Side-chain replacements in an antibody Fv modelled against a DUF771 protein

The target was a DUF771 domain-containing protein from Bacillaceae, or possibly one domain of it: MSKVWWSMQDLKERTGYSEDWLKENILLHPRYRQMLDLENGGFVYYPERKGERWCFIASQMEEFLQKHFRDIFTKKGDTHANQKPLVR

The starting Fv comprised heavy-chain (HC) and light-chain (LC) variable domains: VH: QVQLQQSGPRLVRPSQTLSLTCAISGDSISSGFNRWSWIRQSPSRGLEWLGRTPGHSSSFNDYAVSVKSRITVNPDTSRNQFTLQLNSVTPEDTALYYCARVDGRLSSARYAFDYWGQGTLVTVSS VL: QSALTQPASVSGSPGQSITISCTGTSSDVGYYDLVSWYQQHPDKAPKVLLYEVSKRPSGVSSRFSGSKSGNTASLTISGLQAEDQADYHCSSVTGTNTWVFGGGTKLTVL

Computed backbone of the complex, before any changes:
């Protein structure tokens, strides 16, 4: 049974990347946050207070990752753009 | 209330290592949205960003190109602090050094330094 | 030499409006909408006034406003007051996810 809402742990399991990698290269990265953040009409809940959890609309997050795969992994000039994933 | 308290020596000789500490109260260094930076200020260059750490690991530290070969920022989660080490200093490294926070939450000034340490004037001379 | 260009000084009389410019390139000010402004009184650390070009943190007066066009951002202070006399710094997130600052502007209230 597929979850309709993902936690950060679900995103880590589905992508194979660490929370830090996901934050630095996607979630908190200025290129993507404007489109992902629920505050801007996106589909990702960014925690506001200590102890709050991330929440992702699963289908839209999958679509985003597929659509932006090339951009996320081929951009040069970003501090982390040429780094290998640190997952594992 | 978040406070950043700096400590460290104010006089460093050329070729030595400049070391400063920033202790955090009212927030956790590893809270997940925060980035912790060192910034310096001099009359000739104004404010200059040196580097940052996400706080719980140094794996994603980023440094300014101008100092990348000489700088290390070390987070210490057990003491809720982070340090600056700048190697092989010259008189051009004389500046007022600040630590500062960026918090990525919507209730915070995102992508801006919302809390600063008190500043430490470091003089590099023989 | 700072990466962003600001006028060295500006002045105004109480009640007037003044504008401070911050000019960069397409690789910084022009890359994202991530420009911030800081006020620094003598012997004090900077304090954030604006972020994301025009947003004000809680507790910052609506007399402070910001805008950006192309590679130039602007801070406008309306209803100038004596306590506004300070140094003002702009900063930008670059396209390589680093930070650059302007050289600073000294505001004198006459």
């Amino acid at each position: 049974m597929s979850k309709v809402w993902w936690s950060m742990q679900d995103l880590k399991e589905r992508t194979g990347y660490s929370e830090d990698w996901l934050k630095e290269n996607i979630l908190l990265h200025p290129r993507y946050r404007q489109m992902l953040d629920l505050e801007n009409g996106g589909f990702v809940y960014y925690p506001e207070r200590k102890g709050e959890r991330w929440c992702f609309i699963a289908s839209q997050m999958e679509e985003f990752l597929q659509k932006h795969f090339r951009d996320i992994f081929t951009k040069k000039g970003d501090t982390h753009a040429n780094q290998k994933p640190l997952v594992r | 209330q978040v406070q950043l308290q700096q400590s460290g020596p104010r006089l460093v000789r050329p070729s030595q290592t400049l070391s400063l500490t920033c202790a955090i109260s009212g927030d956790s260094i590893s809270s997940g949205f925060n980035r912790w930076s060192w910034i310096r200020q001099s009359p000739s260059r104004g404010l200059e960003w040196l580097g940052r750490t996400p706080g719980h690991s140094s794996s994603f530290n980023d440094y300014a190109v101008s100092v990348k070969s000489r700088i290390t920022v070390n987070p210490d989660t057990s003491r809720n602090q982070f340090t600056l080490q700048l190697n092989s200093v010259t008189p051009e490294d004389t500046a007022l050094y600040y630590c500062a926070r960026v918090d990525g939450r919507l209730s915070s000034a995102r992508y801006a330094f919302d809390y600063w340490g008190q500043g430490t004037l470091v003089t590099v001379s023989s | 030499q700072s990466a962003l260009t600001q006028p060295a000084s500006v002045s105004g009389s109480p009640g007037q409006s003044i504008t401070i410019s911050c000019t960069g390139t397409s690789s910084d000010v022009g890359y994202y909408d991530l420009v911030s402004w800081y006020q620094q009184h003598p012997d004090k650390a900077p304090k954030v006034l604006l972020y994301e070009v025009s947003k004000r943190p809680s507790g910052v007066s609506s007399r402070f406003s910001g805008s950006k066009s192309g590679n130039t951002a602007s801070l406008t202070i309306s209803g100038l007051q004596a306590e506004d006399q300070a140094d003002y710094h702009c900063s930008s997130v670059t396209g390589t996810n680093t930070w650059v600052f302007g050289g600073g502007t000294k505001l004198t209230v006459l």

The site combined helical target residues between Asp20 and Arg33 with loop residues such as Asp37, Glu39, Pro47, Trp54 and His80. At the start, HC Phe33 lay against target Leu28, Pro47 and Trp54, HC Arg35 formed a salt bridge with target Glu24, and HC Tyr111 joined LC Tyr32, Leu34 and Asn97 around target Pro30. Numbering is sequential along each chain, and residues without an HC or LC label belong to the target. Every structure and binding effect described here was predicted by computation, not measured.

The starting Fv served as the first working design, the reference for each mutant until a better one succeeded it. A mutant combining HC H56R and HC F60Y was predicted to bind more weakly and was set aside. In CDR-H2, HC His56 had hydrogen-bonded to Asp20, while HC Phe60 had rested against Asp20, Trp21, Glu24 and His80. Both replacements were larger and may have crowded this surface, but the mutant could not be placed reliably, and neither could be blamed individually.

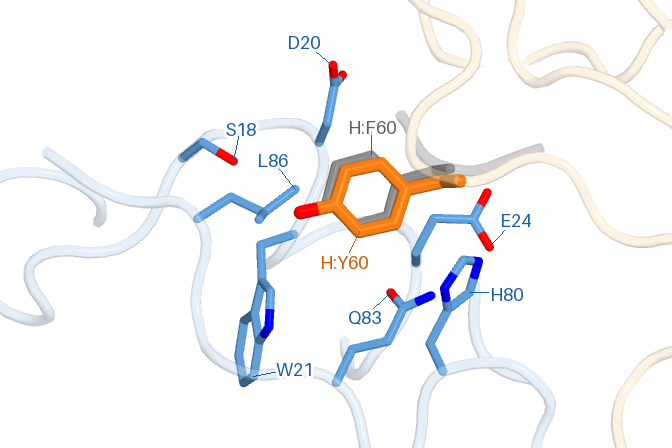
HC F60Y overlaid on the earlier pose near target Asp20, Trp21, Glu24 and His80, with the old side chain gray, the new one orange and target residues blue. The close-ups each come from a single predicted structure, whose polar contacts are dashed; a bond that most other predictions lack is treated as absent in the text.

LC G95N, in CDR-L3, was disfavored by the calculation. The glycine had only grazed Arg31 and Asp78, and no dependable pose emerged for the asparagine mutant, so the contacts did not explain the decline.

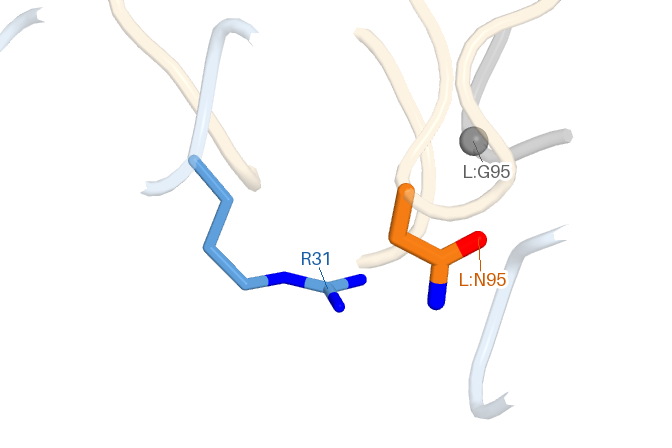
LC G95N beside target Arg31.

The CDR-H3 replacement HC G104L was predicted to bind far more tightly and entered the working design. Glycine had offered only a backbone hydrogen bond to Arg33. Leucine preserved that bond and laid its side chain against Leu28, probably burying more nonpolar surface. Elsewhere, HC Arg105 met Arg49 and LC Lys55 formed a salt bridge with Glu39, although the like-charged LC Glu52 also approached Glu39.

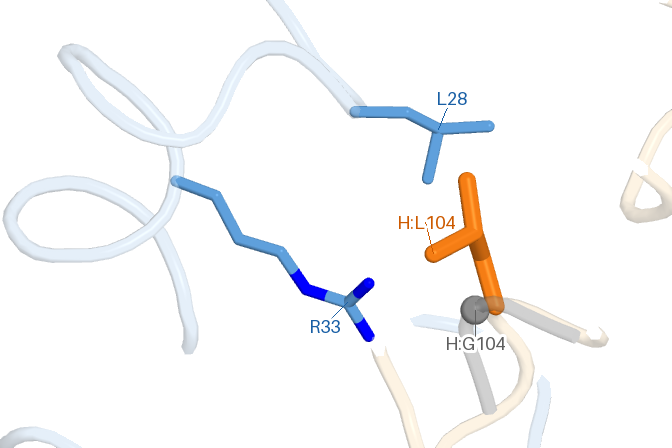
HC G104L with target Leu28 and Arg33.

Together, HC F60L and HC L106G outperformed the working design in silico, and both were carried forward. Leucine at HC 60 retained the packing against Asp20, Trp21 and Glu24 while giving up the ring's contacts with His80 and Gln83. At HC 106, where leucine had by then settled against Tyr46 and Glu48, glycine instead made a main-chain hydrogen bond to the backbone of Pro47, perhaps because the loop could approach more closely. HC Arg52 also gained a salt bridge with Glu24. The contributions of the two replacements could not be separated.

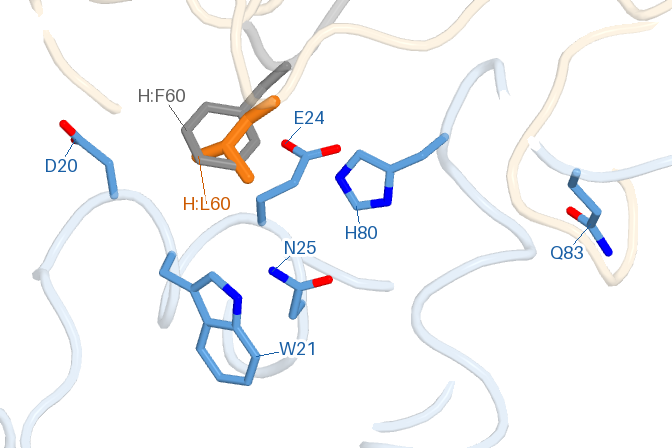
HC F60L among target Asp20, Trp21, Glu24, His80 and Gln83.

HC L104I was predicted to be severely damaging, so leucine stayed. The isoleucine mutant yielded no trustworthy model in which to look for the Leu28 contact or the backbone bond to Arg33. Since these isomers are similarly hydrophobic, shape was the likely cause: isoleucine branches next to the backbone and may have strained the loop.

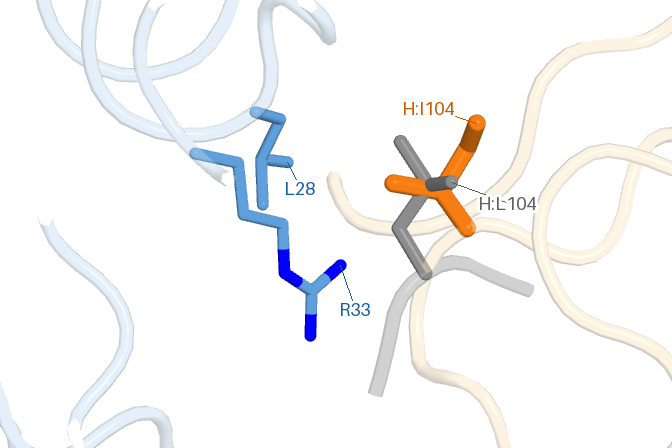
HC L104I next to target Leu28 and Arg33.

LC T96V was predicted to be tolerated, with essentially no change, and was not adopted. Threonine had brushed Asp78 and Thr79, and the similarly sized valine made equally marginal contact with Lys76 and Gly77. A new hydrogen bond from HC Tyr111 to Arg33 may have offset the loss of the salt bridge between LC Lys55 and Glu39.

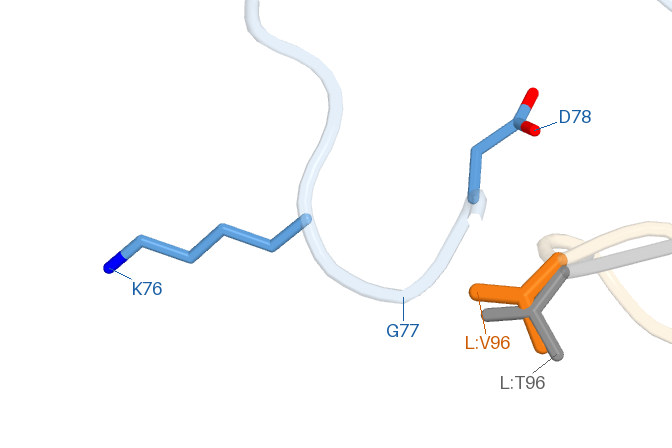
LC T96V near target Lys76, Gly77 and Asp78.

At the same position, LC T96P underperformed in silico. Proline made fuller contact than threonine, reaching His29 and Asp78, but the Fv shifted on the target. LC Tyr32 left Arg31, and LC Asn97 left His29 and Pro30. New hydrogen bonds from HC Tyr111 to Arg33 and from LC Ser27 to the Ala81 backbone apparently did not compensate. The rigid ring may have improved its own fit at its neighbors' expense.

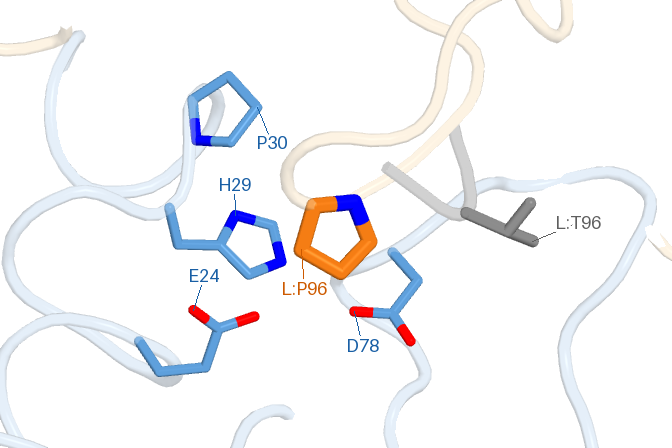
LC T96P with target His29, Pro30 and Asp78, the earlier binder superposed on the new pose.

The calculation strongly disfavored the pairing of HC G32L with LC G95A. HC Gly32, in CDR-H1, had hydrogen-bonded to Lys23 through its backbone, whereas LC Gly95 had scarcely reached Arg31. A close backbone approach may leave little room for leucine, but with two replacements and no reliable pose, the cause remained uncertain.

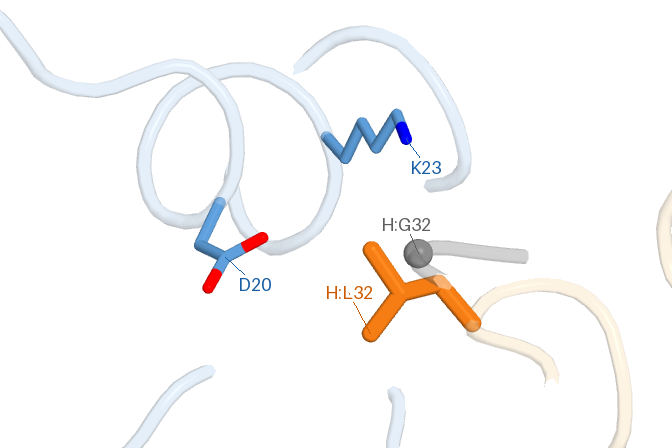
HC G32L beside target Asp20 and Lys23.

A mutant carrying HC L60R and HC G106H was predicted to bind more weakly. Arginine retained Trp21 but lost the leucine's packing against Asp20 and Glu24, forming no salt bridge with either. Histidine exchanged the Pro47 backbone bond for one to Glu48 and both touched and hydrogen-bonded to Asp37 and Glu39. HC Ser107 gained bonds to Glu48, while LC Lys55 lost its bridge to Glu39. The new polar contacts, which must compete with water, perhaps could not repay those they displaced.

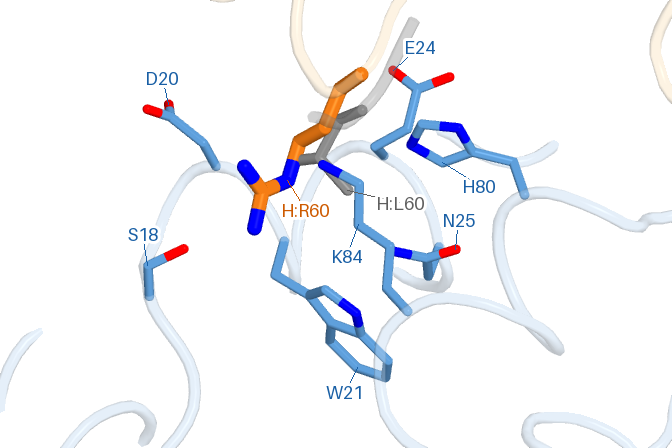
HC L60R near target Asp20, Trp21 and Glu24.

With HC R105Q, binding was predicted to be far weaker. The arginine had lain along Glu48 and Arg49, and the glutamine mutant could not be positioned with confidence. The long side chain, and possibly its positive charge near Glu48, appeared to matter even without a modelled salt bridge.

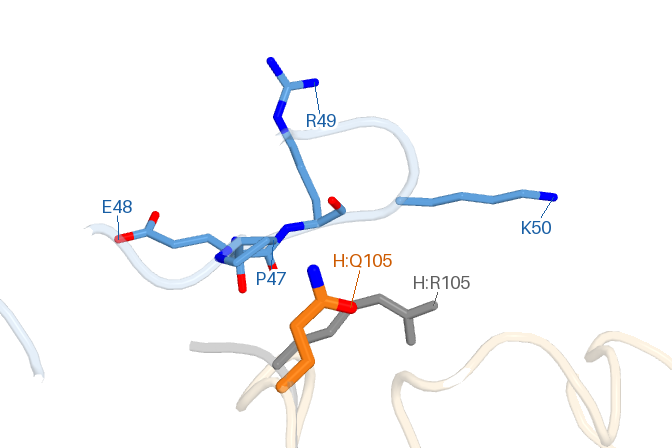
HC R105Q overlaid on the earlier pose beside target Pro47, Glu48, Arg49 and Lys50.

HC L60K combined with LC N97V underperformed by a wide margin in silico. Lysine abandoned the packing against Asp20, Trp21 and Glu24 for a hydrogen bond to Gln83, and HC Phe33 lost touch with Leu28. Valine preserved the asparagine's contacts with His29 and Pro30. The contacts thus pointed toward the lysine, in keeping with the earlier arginine mutant, although neither basic residue was tested alone.

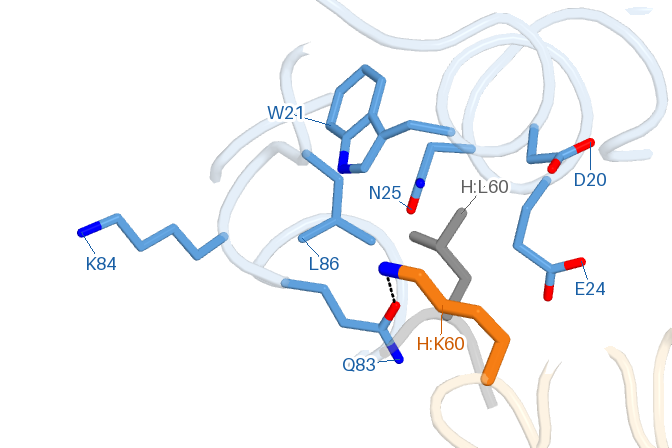
HC L60K among target Asp20, Trp21, Glu24 and Gln83.

LC G95E was predicted to be advantageous and joined the working design. The glycine's glancing contact with Arg31 became a hydrogen bond from the glutamate's backbone. HC Leu60 and HC Asp62 also engaged His80, by packing and a hydrogen bond respectively, though HC Asp62 now lay near the like-charged Glu24. Because neutral asparagine had been disfavored here, attraction to the positive Arg31 was a plausible contributor, but no salt bridge was modelled and asparagine had been tested in a different background.

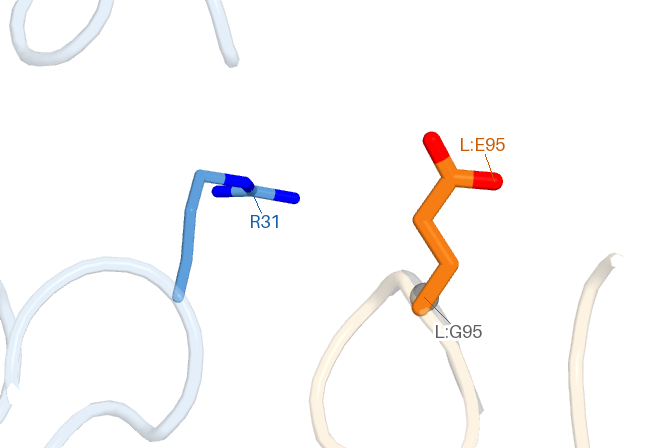
LC G95E next to target Arg31.

The calculation disfavored HC R105W. Tryptophan extended the arginine's contacts with Glu48 and Arg49 to include Pro47 and Lys50. However, HC Gly106 and HC Ser107 lost their hydrogen bonds to the backbones of Pro47 and Glu48, and HC Asp62 lost its bond to His80. The bulky ring probably disturbed the alignment of CDR-H3 with this target loop.

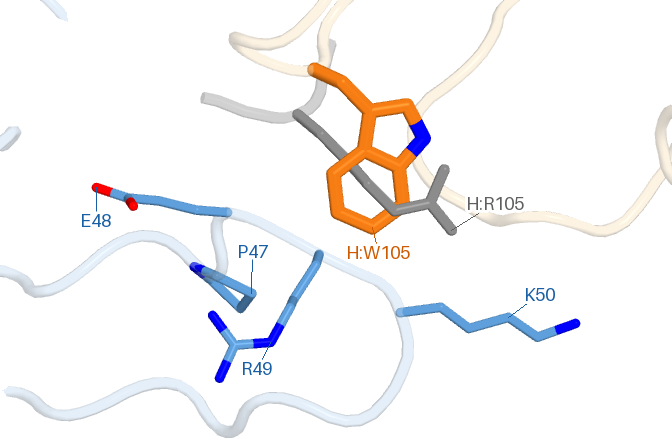
HC R105W with target Pro47, Glu48, Arg49 and Lys50.

HC H56S left predicted binding about the same, and histidine was retained. In the working design the histidine simply rested against Asp20, whereas serine hydrogen-bonded to it, suggesting an exchange of interactions of similar worth.

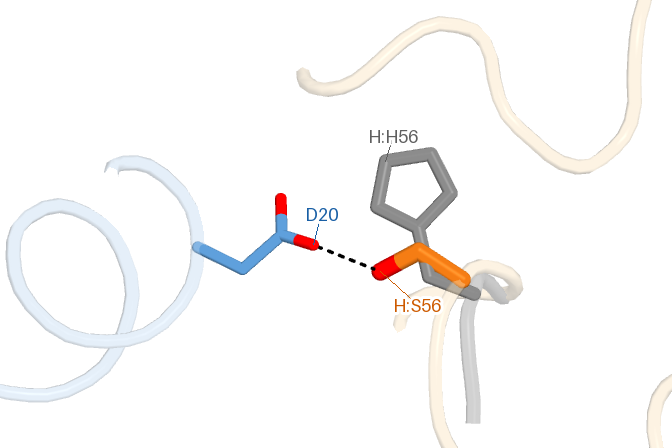
HC H56S beside target Asp20.

Introducing HC G32S with HC Y111R was predicted to be highly damaging. Serine still hydrogen-bonded to Lys23. The tyrosine, however, had covered Pro30 and Arg33 and bonded to both Arg33 and the Leu28 backbone, and in its place arginine merely set a positive charge beside Arg33. HC Arg105 also lost Arg49, and HC Ser107 lost Glu48. Removal of the tyrosine, compounded by repulsion, seemed the likelier cause, though it was not isolated.

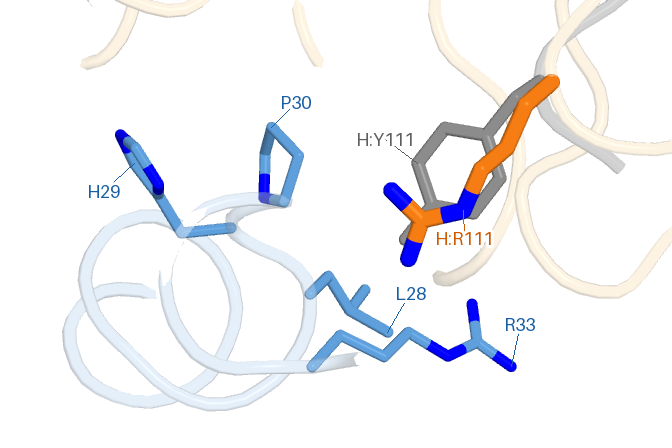
HC Y111R near target Leu28, His29, Pro30 and Arg33.

The mutant bearing HC R35Q and LC Y32L was predicted to bind more weakly. Neutral glutamine reduced the Glu24 salt bridge to a faint contact. Leucine kept Pro30 but lacked the tyrosine's packing against Arg31 and Gln34 and its bond to the Arg31 backbone. CDR-H3 also lost contacts along Pro47 to Arg49, and HC Asp62 approached the like-charged Asp78. Either replacement could have been responsible.

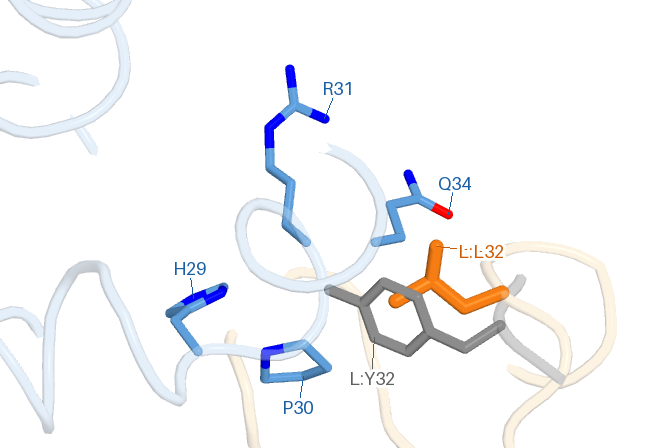
LC Y32L with target Pro30, Arg31 and Gln34.

HC R110T together with LC T96K was heavily disfavored by the calculation. HC Arg110 had formed a salt bridge with Glu39 while lying near the like-charged Arg33, and the short threonine removed the attraction along with the repulsion. Lysine at LC 96 found no stable partner where threonine had come to rest against Asp78. The bonds from HC Gly32 to Lys23 and HC Tyr111 to Arg33 also disappeared, as did the packing of HC Ser107 against Glu48. These losses presumably outweighed any electrostatic relief.

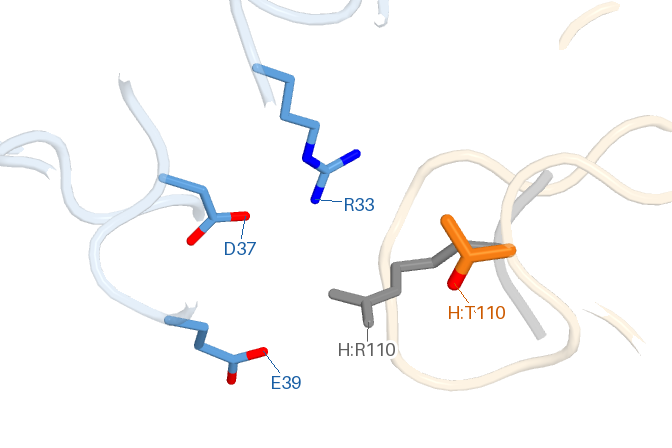
HC R110T near target Arg33, Asp37 and Glu39.

The best design overall therefore carried HC F60L, HC G104L, HC L106G and LC G95E. Its interface was modelled with confidence, and it was predicted to bind far more tightly than the starting Fv.

Its sequence was: VH: QVQLQQSGPRLVRPSQTLSLTCAISGDSISSGFNRWSWIRQSPSRGLEWLGRTPGHSSSLNDYAVSVKSRITVNPDTSRNQFTLQLNSVTPEDTALYYCARVDLRGSSARYAFDYWGQGTLVTVSS VL: QSALTQPASVSGSPGQSITISCTGTSSDVGYYDLVSWYQQHPDKAPKVLLYEVSKRPSGVSSRFSGSKSGNTASLTISGLQAEDQADYHCSSVTETNTWVFGGGTKLTVL

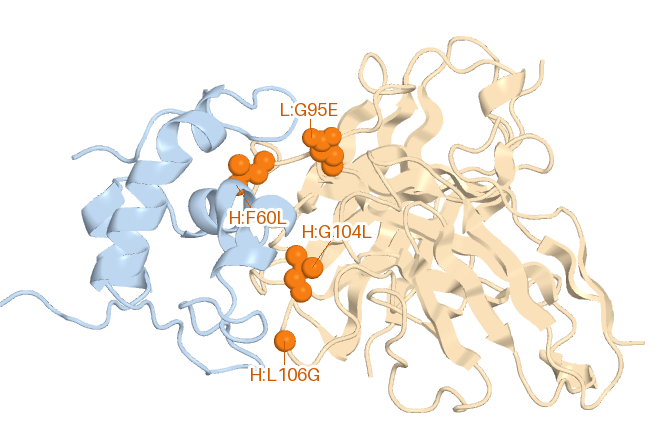
The whole final complex, with the target pale blue, the binder pale orange and side chains that differ from the start shown as orange spheres.

Taken together, the predictions favored well-fitted nonpolar side chains on the target's helical surface. The clearest case was leucine at HC 104, which met Leu28 as HC Phe33 did and was much preferred to glycine or isoleucine. Paired replacements gave less direct support for leucine at HC 60 against Trp21 and for tyrosines at HC 111 and LC 32 around Pro30. Along Pro47 to Arg49, the favored arrangement was arginine at HC 105, followed by HC Gly106 and HC Ser107 bonding to the target backbone. The best model also matched charges, with HC Arg35 and HC Arg52 at Glu24, HC Arg110 and LC Lys55 at Glu39, and LC Glu95 near Arg31.

Serine at HC 56 and valine at LC 96 were predicted to be tolerated. The calculations argued against glutamine or tryptophan at HC 105, asparagine at LC 95 and proline at LC 96, and more tentatively against basic residues at HC 60 or HC 111 and anything larger than glycine at HC 32. Added contacts were generally favored only when the surrounding packing and backbone hydrogen bonds survived.